How does an antibody grip a surface where charged side chains, exposed backbone and nonpolar groups lie side by side? Burying the nonpolar parts is favorable, but every polar group stripped of water needs a new partner. Here an antibody Fv faces that problem on an archaeal PRC-barrel domain-containing protein.

Target sequence: MNTDEERYEELFGKLVVNNYGRAIGLLEKLYIDRQTGMIKFLGVRLNNDAPEEIVSMFSVDDEGMLLVPKEYVLSMRDFVIIRTPRPEE

Starting Fv: VH: EVQLVESGGGLVQPGRSLTLSCGASGFTFSFHPMHWVRQAPGKGLEWVSGIYGGGRPMGYADSVKGRFIISRDNAKNSLYLHMRSLTAEDTALYYCAKDSFDRKRRRAFIAYWGQGTLVTVSS VL: QSVLTQPPSVSAAPGQKVAISCSGSTSDFGKRQVSWYQQFPGTAPKLLLYDTNQRPSGIPDRFSGSKSGTSATLGITGLQTGDEAVYFCSTFEVWEEVRLFGGGTKLTVL

In silico complex, binder last:
């Protein structure tokens, strides 16, 4: 029986985009609660040109990966789609 | 030059509410996480909460969870701490603090501190 | 609950050196950078070191930092009476997204 971790590992290397169509980077790491098996953060290696308004929402880990909380993940098909605030709102 | 000016402290009775403000200048406010750190008289530093530049709050100290709310208004270069259900244990000097978070540096740390605003909760 | 542990005090004579330790839990402390703050009586804290061992402009090189395992160390050489202060270590705990401070170490220069 697959866990969320095993499904997300098949997405490693896939493009991460926001809900307004901006490419952010690549999914490369997961932070997982060992007790529940649930993902807490996705680790995203940012593109050099990632918009500051997006990156200013989240922390980074010791390897410089952007830490996106799981509740910000909208879709995981061919892309990983994350929710970001509307720039003017 | 980075400047952080706290205000809103004072003497309040237990159970009441108070909002602290911090006016910031000398940097692009919306790019940087901000923090509230408090220090009770004669005690060490206690981190209260932080907020990312885009307005998403970080965690809260266990001692204030459910009672305090951090917020910011990037158009006004202002940081806020909304405190309710105050107790004597909340008596402290409250510092506004600027994080020097920078994704190119891959790290975050508190680089600048205000002078603090004193909150005294006394019955 | 994560904590950072520091000795409550250290002392040494002028010209000597001291080391101030900061010990964290094993969760993510070994992978996180540490910052150090200096606080003189009646003043706000001031950044002393960031990224474990980096000095901001204006901090002399007799202040140094290192980290090994779950412990970080602030080293001060050539002690001066003006170094008497309280020193705090700090790190960001990524899982809970909270910042931790050590309890502080009071340095006395004899």
């Amino acid at each position: 029986m697959n866990t969320d971790e095993e499904r997300y590992e098949e997405l490693f290397g896939k493009l991460v985009v926001n809900n307004y169509g901006r490419a952010i980077g690549l999914l490369e790491k997961l932070y997982i609660d060992r007790q529940t098996g649930m993902i807490k953060f996705l680790g995203v290696r940012l593109n050099n040109d990632a918009p500051e308004e997006i990156v200013s929402m989240f922390s980074v880990d010791d390897e410089g990966m952007l830490l996106v909380p799981k509740e910000y993940v909208l879709s995981m098909r061919d892309f990983v789609i994350i929710r970001t605030p509307r720039p003017e709102e | 030059e980075v400047q952080l000016v706290e205000s809103g402290g004072g003497l309040v009775q237990p159970g009441r509410s108070l909002t602290l403000s911090c006016g910031a200048s000398g940097f692009t406010f919306s790019f940087h996480p901000m923090h509230w750190v408090r220090q009770a008289p004669g005690k060490g530093l206690e981190w209260v909460s932080g907020i990312y530049g885009g307005g998403r709050p970080m965690g809260y100290a266990d001692s204030v969870k459910g009672r305090f709310i951090i917020s910011r208004d990037n158009a006004k270069n202002s940081l806020y701490l909304h405190m309710r259900s105050l107790t004597a244990e909340d008596t402290a000097l409250y510092y506004c603090a600027k994080d020097s978070f920078d994704r190119k540096r891959r790290r975050a740390f508190i680089a600048y501190w205000g002078q603090g605003t004193l909150v005294t909760v006394s019955s | 609950q994560s904590v950072l542990t520091q000795p409550p005090s250290v002392s040494a004579a002028p010209g000597q050196k001291v080391a101030i330790s900061c010990s964290g839990s094993t969760s993510d402390f070994g992978k996180r950078q540490v910052s150090w703050y200096q606080q003189f009586p009646g003043t706000a804290p001031k950044l002393l070191l960031y990224d474990t061992n980096q000095r901001p402009s204006g901090i002399p090189d007799r202040f140094s930092g290192s980290k090994s395992g779950t412990s970080a160390t602030l080293g001060i050489t050539g002690l001066q009476t003006g170094d008497e202060a309280v020193y705090f270590c700090s790190t960001f705990e990524v899982w809970e997204e909270v910042r931790l401070f050590g309890g502080g170490t009071k340095l006395t220069v004899l």

Nothing here is measured, as all structures and effects come from computational prediction. Residues are numbered sequentially along each chain, and binder residues are marked VH or VL. Each candidate is made from the parent sequence, the best design so far, and replaces it only by ranking higher.

What follows from VH G53->A with VL W95->V? Predicted affinity is about the same. VH A53 keeps the backbone hydrogen bond to target S56 and adds packing there. VL V95 retains contact with target Y31 and a backbone hydrogen bond to K40, but loses the packing against I32, D33 and K40. Gains and losses may cancel, or both may be minor.

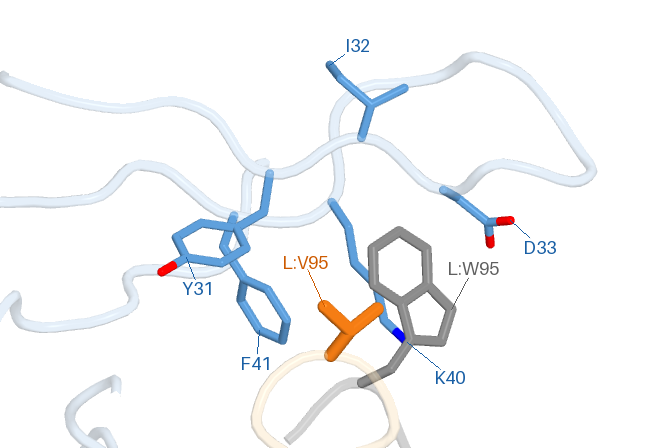
VL W95->V near target Y31, I32, D33 and K40, with the old side chain gray, the new one orange and target residues blue. Each close-up shows one of several predicted models, with close polar atoms joined by dashes; the text counts only contacts that most of the models share.

How does VH R107->Y fare? This candidate ranks level with the parent sequence. Tyrosine, like arginine, rests against target D62 and hydrogen bonds to its backbone, suggesting that this contact does not require a positive charge.

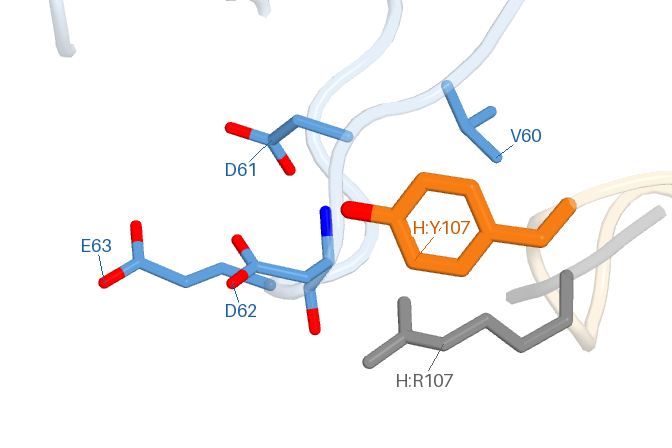
VH R107->Y beside target V60, D61, D62 and E63.

What about VH S30->T with VL F92->Y? No real change in affinity is expected. Either side chain at VH 30 only grazes target S56, while VL 92 trades a glancing contact with target S59 for one with V60. The added methyl and hydroxyl apparently find little to engage.

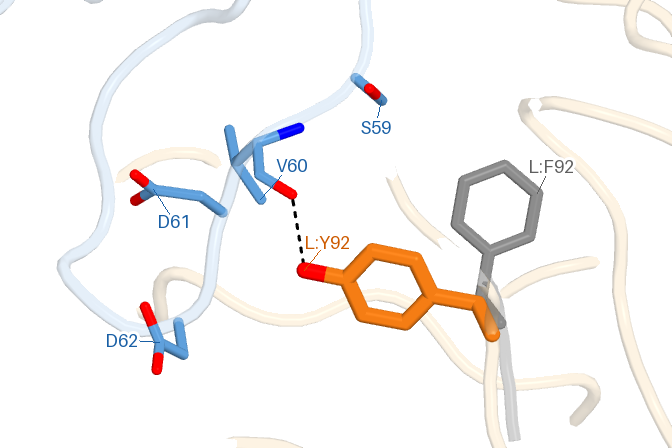
VL F92->Y beside target S59, V60, D61 and D62.

What happens when VH G53->H accompanies VH R107->Y? The pair is expected to reduce affinity. No reliable pose emerges, so the fate of the hydrogen bonds to target S56 and D62 is unknown. Since the tyrosine alone is neutral, suspicion falls on the histidine, whose ring may not fit where the two backbones meet.

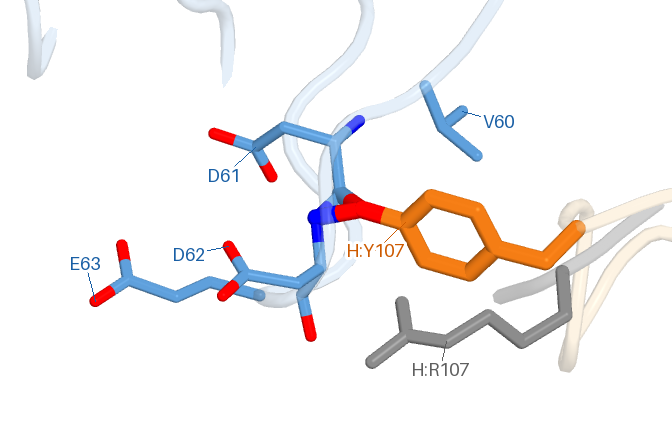
VH R107->Y with target residues V60 through E63.

Where does a candidate with VH F31->I and VH R106->K rank? It roughly ties with the parent sequence. Isoleucine takes over the packing against target E52. Lysine exchanges arginine's contact with target G64 for packing against D62 and a hydrogen bond to its backbone. Each replacement preserves the general chemistry, nonpolar or cationic, which may be why the pair is tolerated.

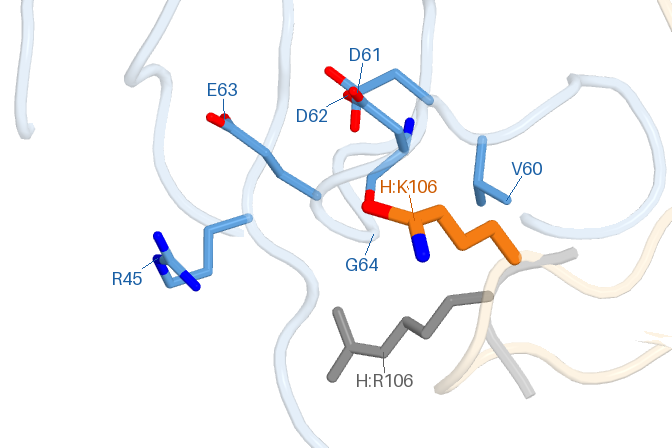
VH R106->K near target R45, D62 and G64.

What does VL V94->Y do? The candidate is predicted to bind more tightly and becomes the parent sequence. Valine touches only target L67, whereas tyrosine also reaches D61 and D62. In addition, VL K31 now lies against target D62, and VL R32 forms a salt bridge with it. The larger ring plausibly fills space beside this acidic loop and helps seat it against the basic side chains.

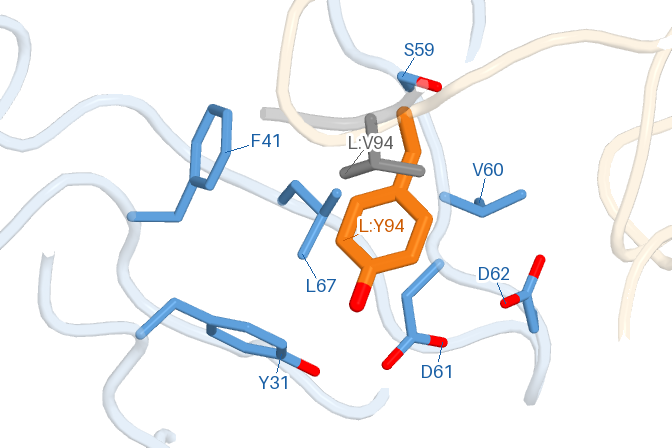
VL V94->Y among target Y31, D61, D62 and L67.

How do VH R56->T and VL R32->L affect the design? It ranks lower. VH R56 hydrogen bonds to the backbone of target M57 and lies against P69 and Y72, while the shorter threonine offers just a hydrogen bond to Y72. VL L32 loses the salt bridge to target D62 and finds no lasting contact, and the pose shifts. Either loss could be responsible.

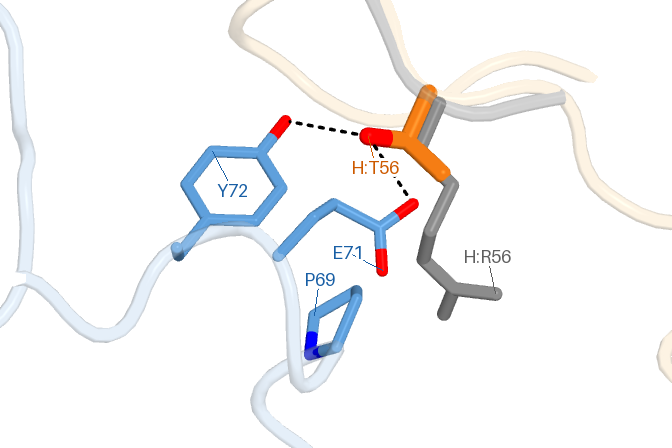
VH R56->T near target P69, E71 and Y72, with the earlier binder superimposed on the new pose.

What comes of VH F31->N? The result is expected to be a weaker binder. Phenylalanine rests against target E52, but the small, polar asparagine merely brushes E52, E53 and S56. The salt bridge from VL R32 to target D62 also disappears, and a new one from VL E96 to target K40 apparently fails to compensate.

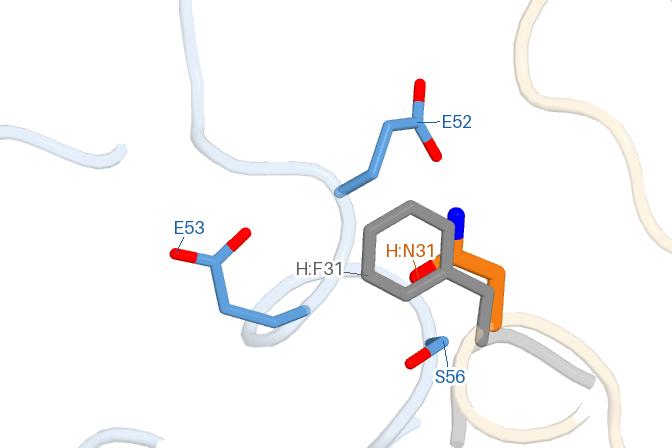
VH F31->N beside target E52, E53 and S56.

How does VH Y52->R with VL F92->L compare? It is predicted to bind far more weakly, and its pose cannot be placed with confidence. In the parent sequence, VH Y52 covers target M57, F58 and S59, while VL F92 hardly meets S59. Putting a charge on that largely nonpolar patch is the likelier cause, though neither replacement is tested alone.

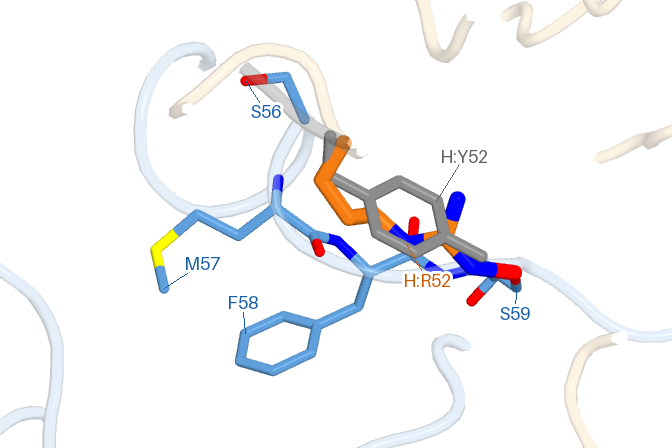
VH Y52->R with target S56, M57, F58 and S59.

And VH Y52->W alone? This candidate ranks lower. Tryptophan keeps target M57 and S59 but loses F58, and the VL R32 salt bridge to target D62 goes too, although VH F101 and VH R103 gain contacts. An aromatic ring alone seems insufficient, with tyrosine's shape fitting better.

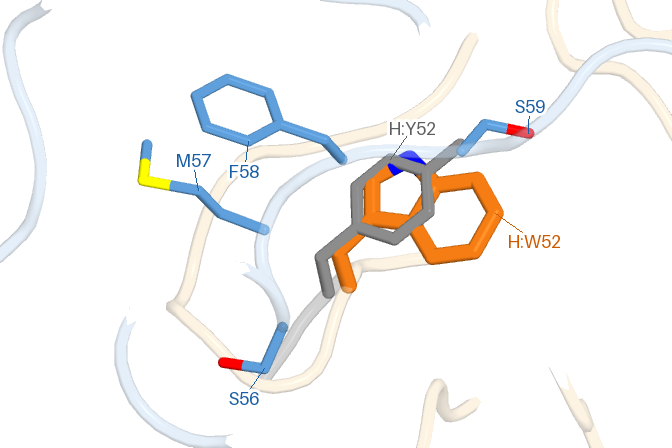
VH Y52->W with target residues S56 through S59.

What is the effect of VH R106->E with VH R107->H? Together they are expected to reduce affinity. VH 106 loses its contact with target G64, VH 107 loses its hydrogen bond to the backbone of target D62, and neither finds a steady partner. VL R32 loses its salt bridge and VL Y94 its packing with that same aspartate. Removing two positive charges and adding a negative one probably suits this acidic loop poorly.

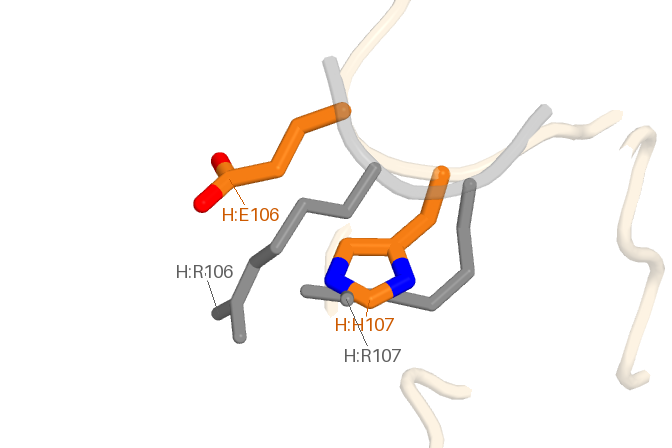
VH R106->E and VH R107->H, with the earlier binder superimposed on the new pose.

Where do VL K31->G and VL E97->Y leave the design? It ranks far lower. The lysine's packing against target D62 and the glutamate's light touch on target F41 and S59 both vanish, and the Fv adopts a different pose. Glycine's flexibility or tyrosine's bulk could be disruptive, but their effects cannot be separated.

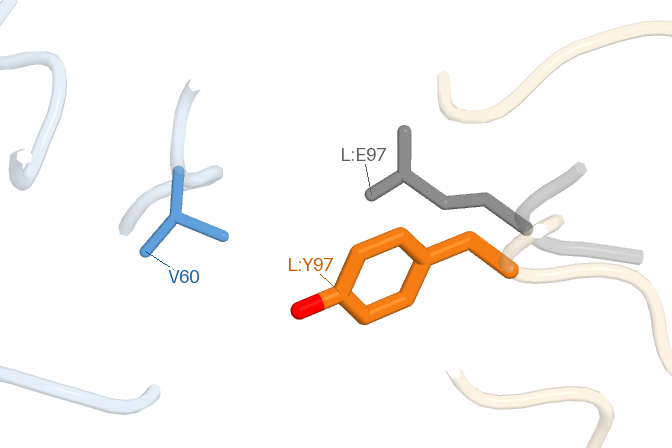
VL E97->Y near target V60, with the earlier binder superimposed on the new pose.

What results from VH F31->H with VH P33->V? The pair is expected to enhance affinity, and both replacements join the parent sequence. Histidine keeps the contact with target E52 and adds E53. Valine just reaches target S56, where proline has no steady contact, and VH Y52 gains a hydrogen bond to target S59. A polar ring may suit the two glutamates, and removing proline frees a backbone NH, but neither replacement can be credited alone.

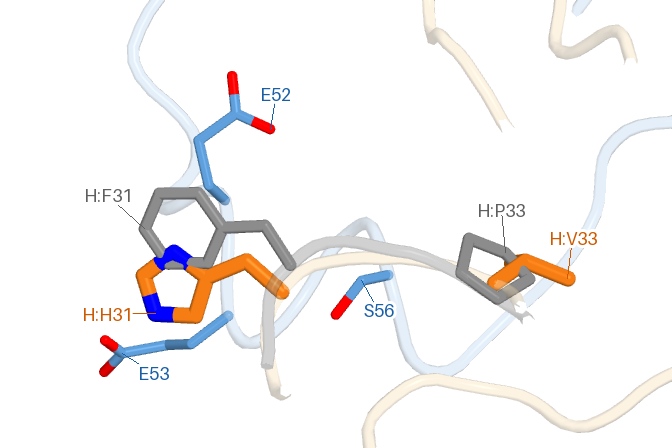
VH F31->H and VH P33->V beside target E52, E53 and S56.

How does the design respond to VL Y94->K? It is expected to be a much weaker binder. Tyrosine by now contacts target Y31, D61, D62 and L67, whereas lysine yields no dependable pose. Despite the nearby aspartates, this position seems to need a broad packing surface more than a positive charge.

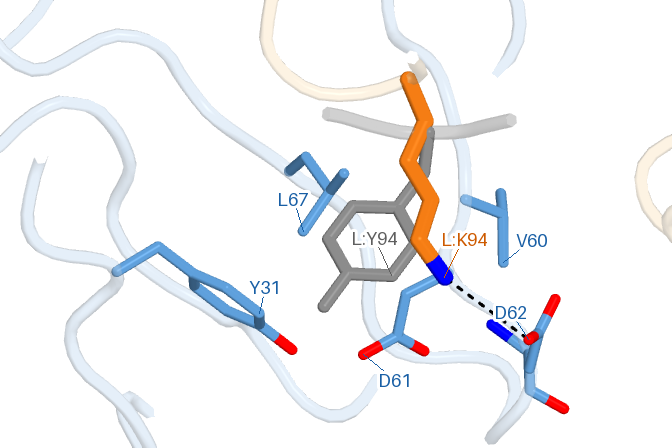
VL Y94->K with target Y31, D61, D62 and L67.

What does VL E97->I bring? The candidate ranks far lower, with no trustworthy pose. The glutamate's packing against target F41 hardly explains so large an effect. Its charge may matter, or a branched side chain may distort the loop.

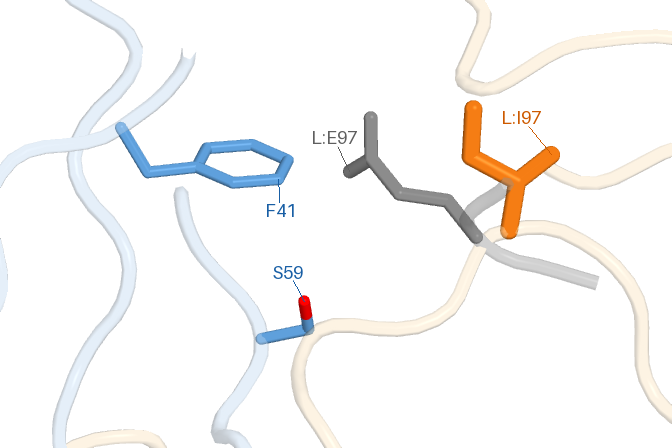
VL E97->I near target F41 and S59, with the candidate superimposed on the earlier pose.

How does VL W95->M turn out? It is predicted to bind more tightly, and the replacement is kept. Methionine retains packing with target Y31 and F41 and the backbone hydrogen bond to K40, but gives up packing with I32, D33 and K40. The pose shifts: VH T28 meets target E88, VH S30 meets target P85, and VH H31 pairs backbones with target M57. In exchange, VH H31 leaves target E52, and VH Y52 loses target M57 and its hydrogen bond to S59. The slimmer, flexible side chain may let the whole Fv settle more favorably.

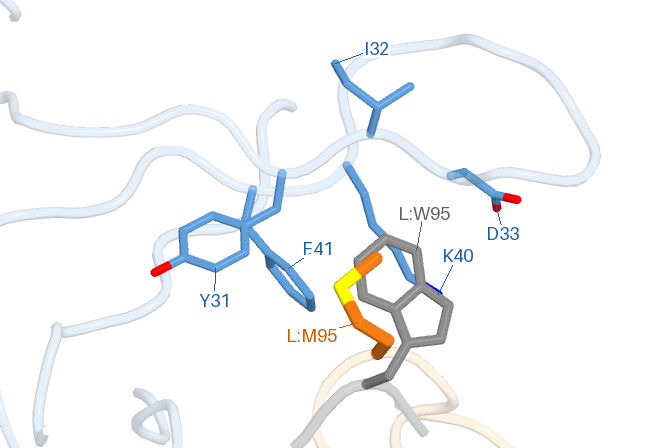
VL W95->M beside target Y31, I32, D33, K40 and F41.

This last candidate is the best overall. Carrying VH F31->H, VH P33->V, VL V94->Y and VL W95->M, it ranks far higher than the starting design and has a confidently predicted interface.

Final Fv: VH: EVQLVESGGGLVQPGRSLTLSCGASGFTFSHHVMHWVRQAPGKGLEWVSGIYGGGRPMGYADSVKGRFIISRDNAKNSLYLHMRSLTAEDTALYYCAKDSFDRKRRRAFIAYWGQGTLVTVSS VL: QSVLTQPPSVSAAPGQKVAISCSGSTSDFGKRQVSWYQQFPGTAPKLLLYDTNQRPSGIPDRFSGSKSGTSATLGITGLQTGDEAVYFCSTFEYMEEVRLFGGGTKLTVL

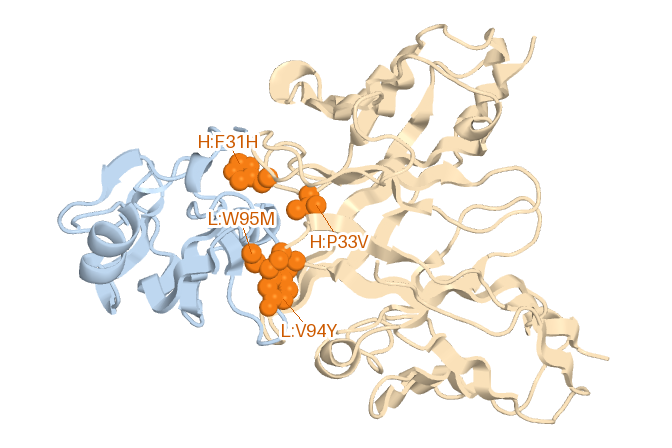
The final complex, with the target pale blue, the binder pale orange and side chains that differ from the start as orange spheres.

What, then, does this target want from a binder? Around the acidic loop at target D62, the predictions favor tyrosine at VL 94, supported by basic side chains at VL 31, VL 32 and VH 106 and a hydrogen bond donor at VH 107. Against target Y31 and F41, they favor flexible methionine at VL 95, along with glutamate at VL 97, which forms a salt bridge with target K40 in the final model.

Along target S56 to F58, they favor histidine at VH 31 paired with valine at VH 33, tyrosine at VH 52 and a small residue at VH 53, an arrangement that lets the backbones hydrogen bond. VH R56 reaches target P69, E71 and Y72. VH F101 covers target L46, V55, V60 and L66, though no candidate tests its importance.

The predictions argue against lysine at VL 94, isoleucine at VL 97, asparagine at VH 31 and tryptophan at VH 52. Less certainly, since the evidence comes from paired replacements, they also discourage bulk at VH 53, charge at VH 52 and stripping positive charge from around the acidic loop.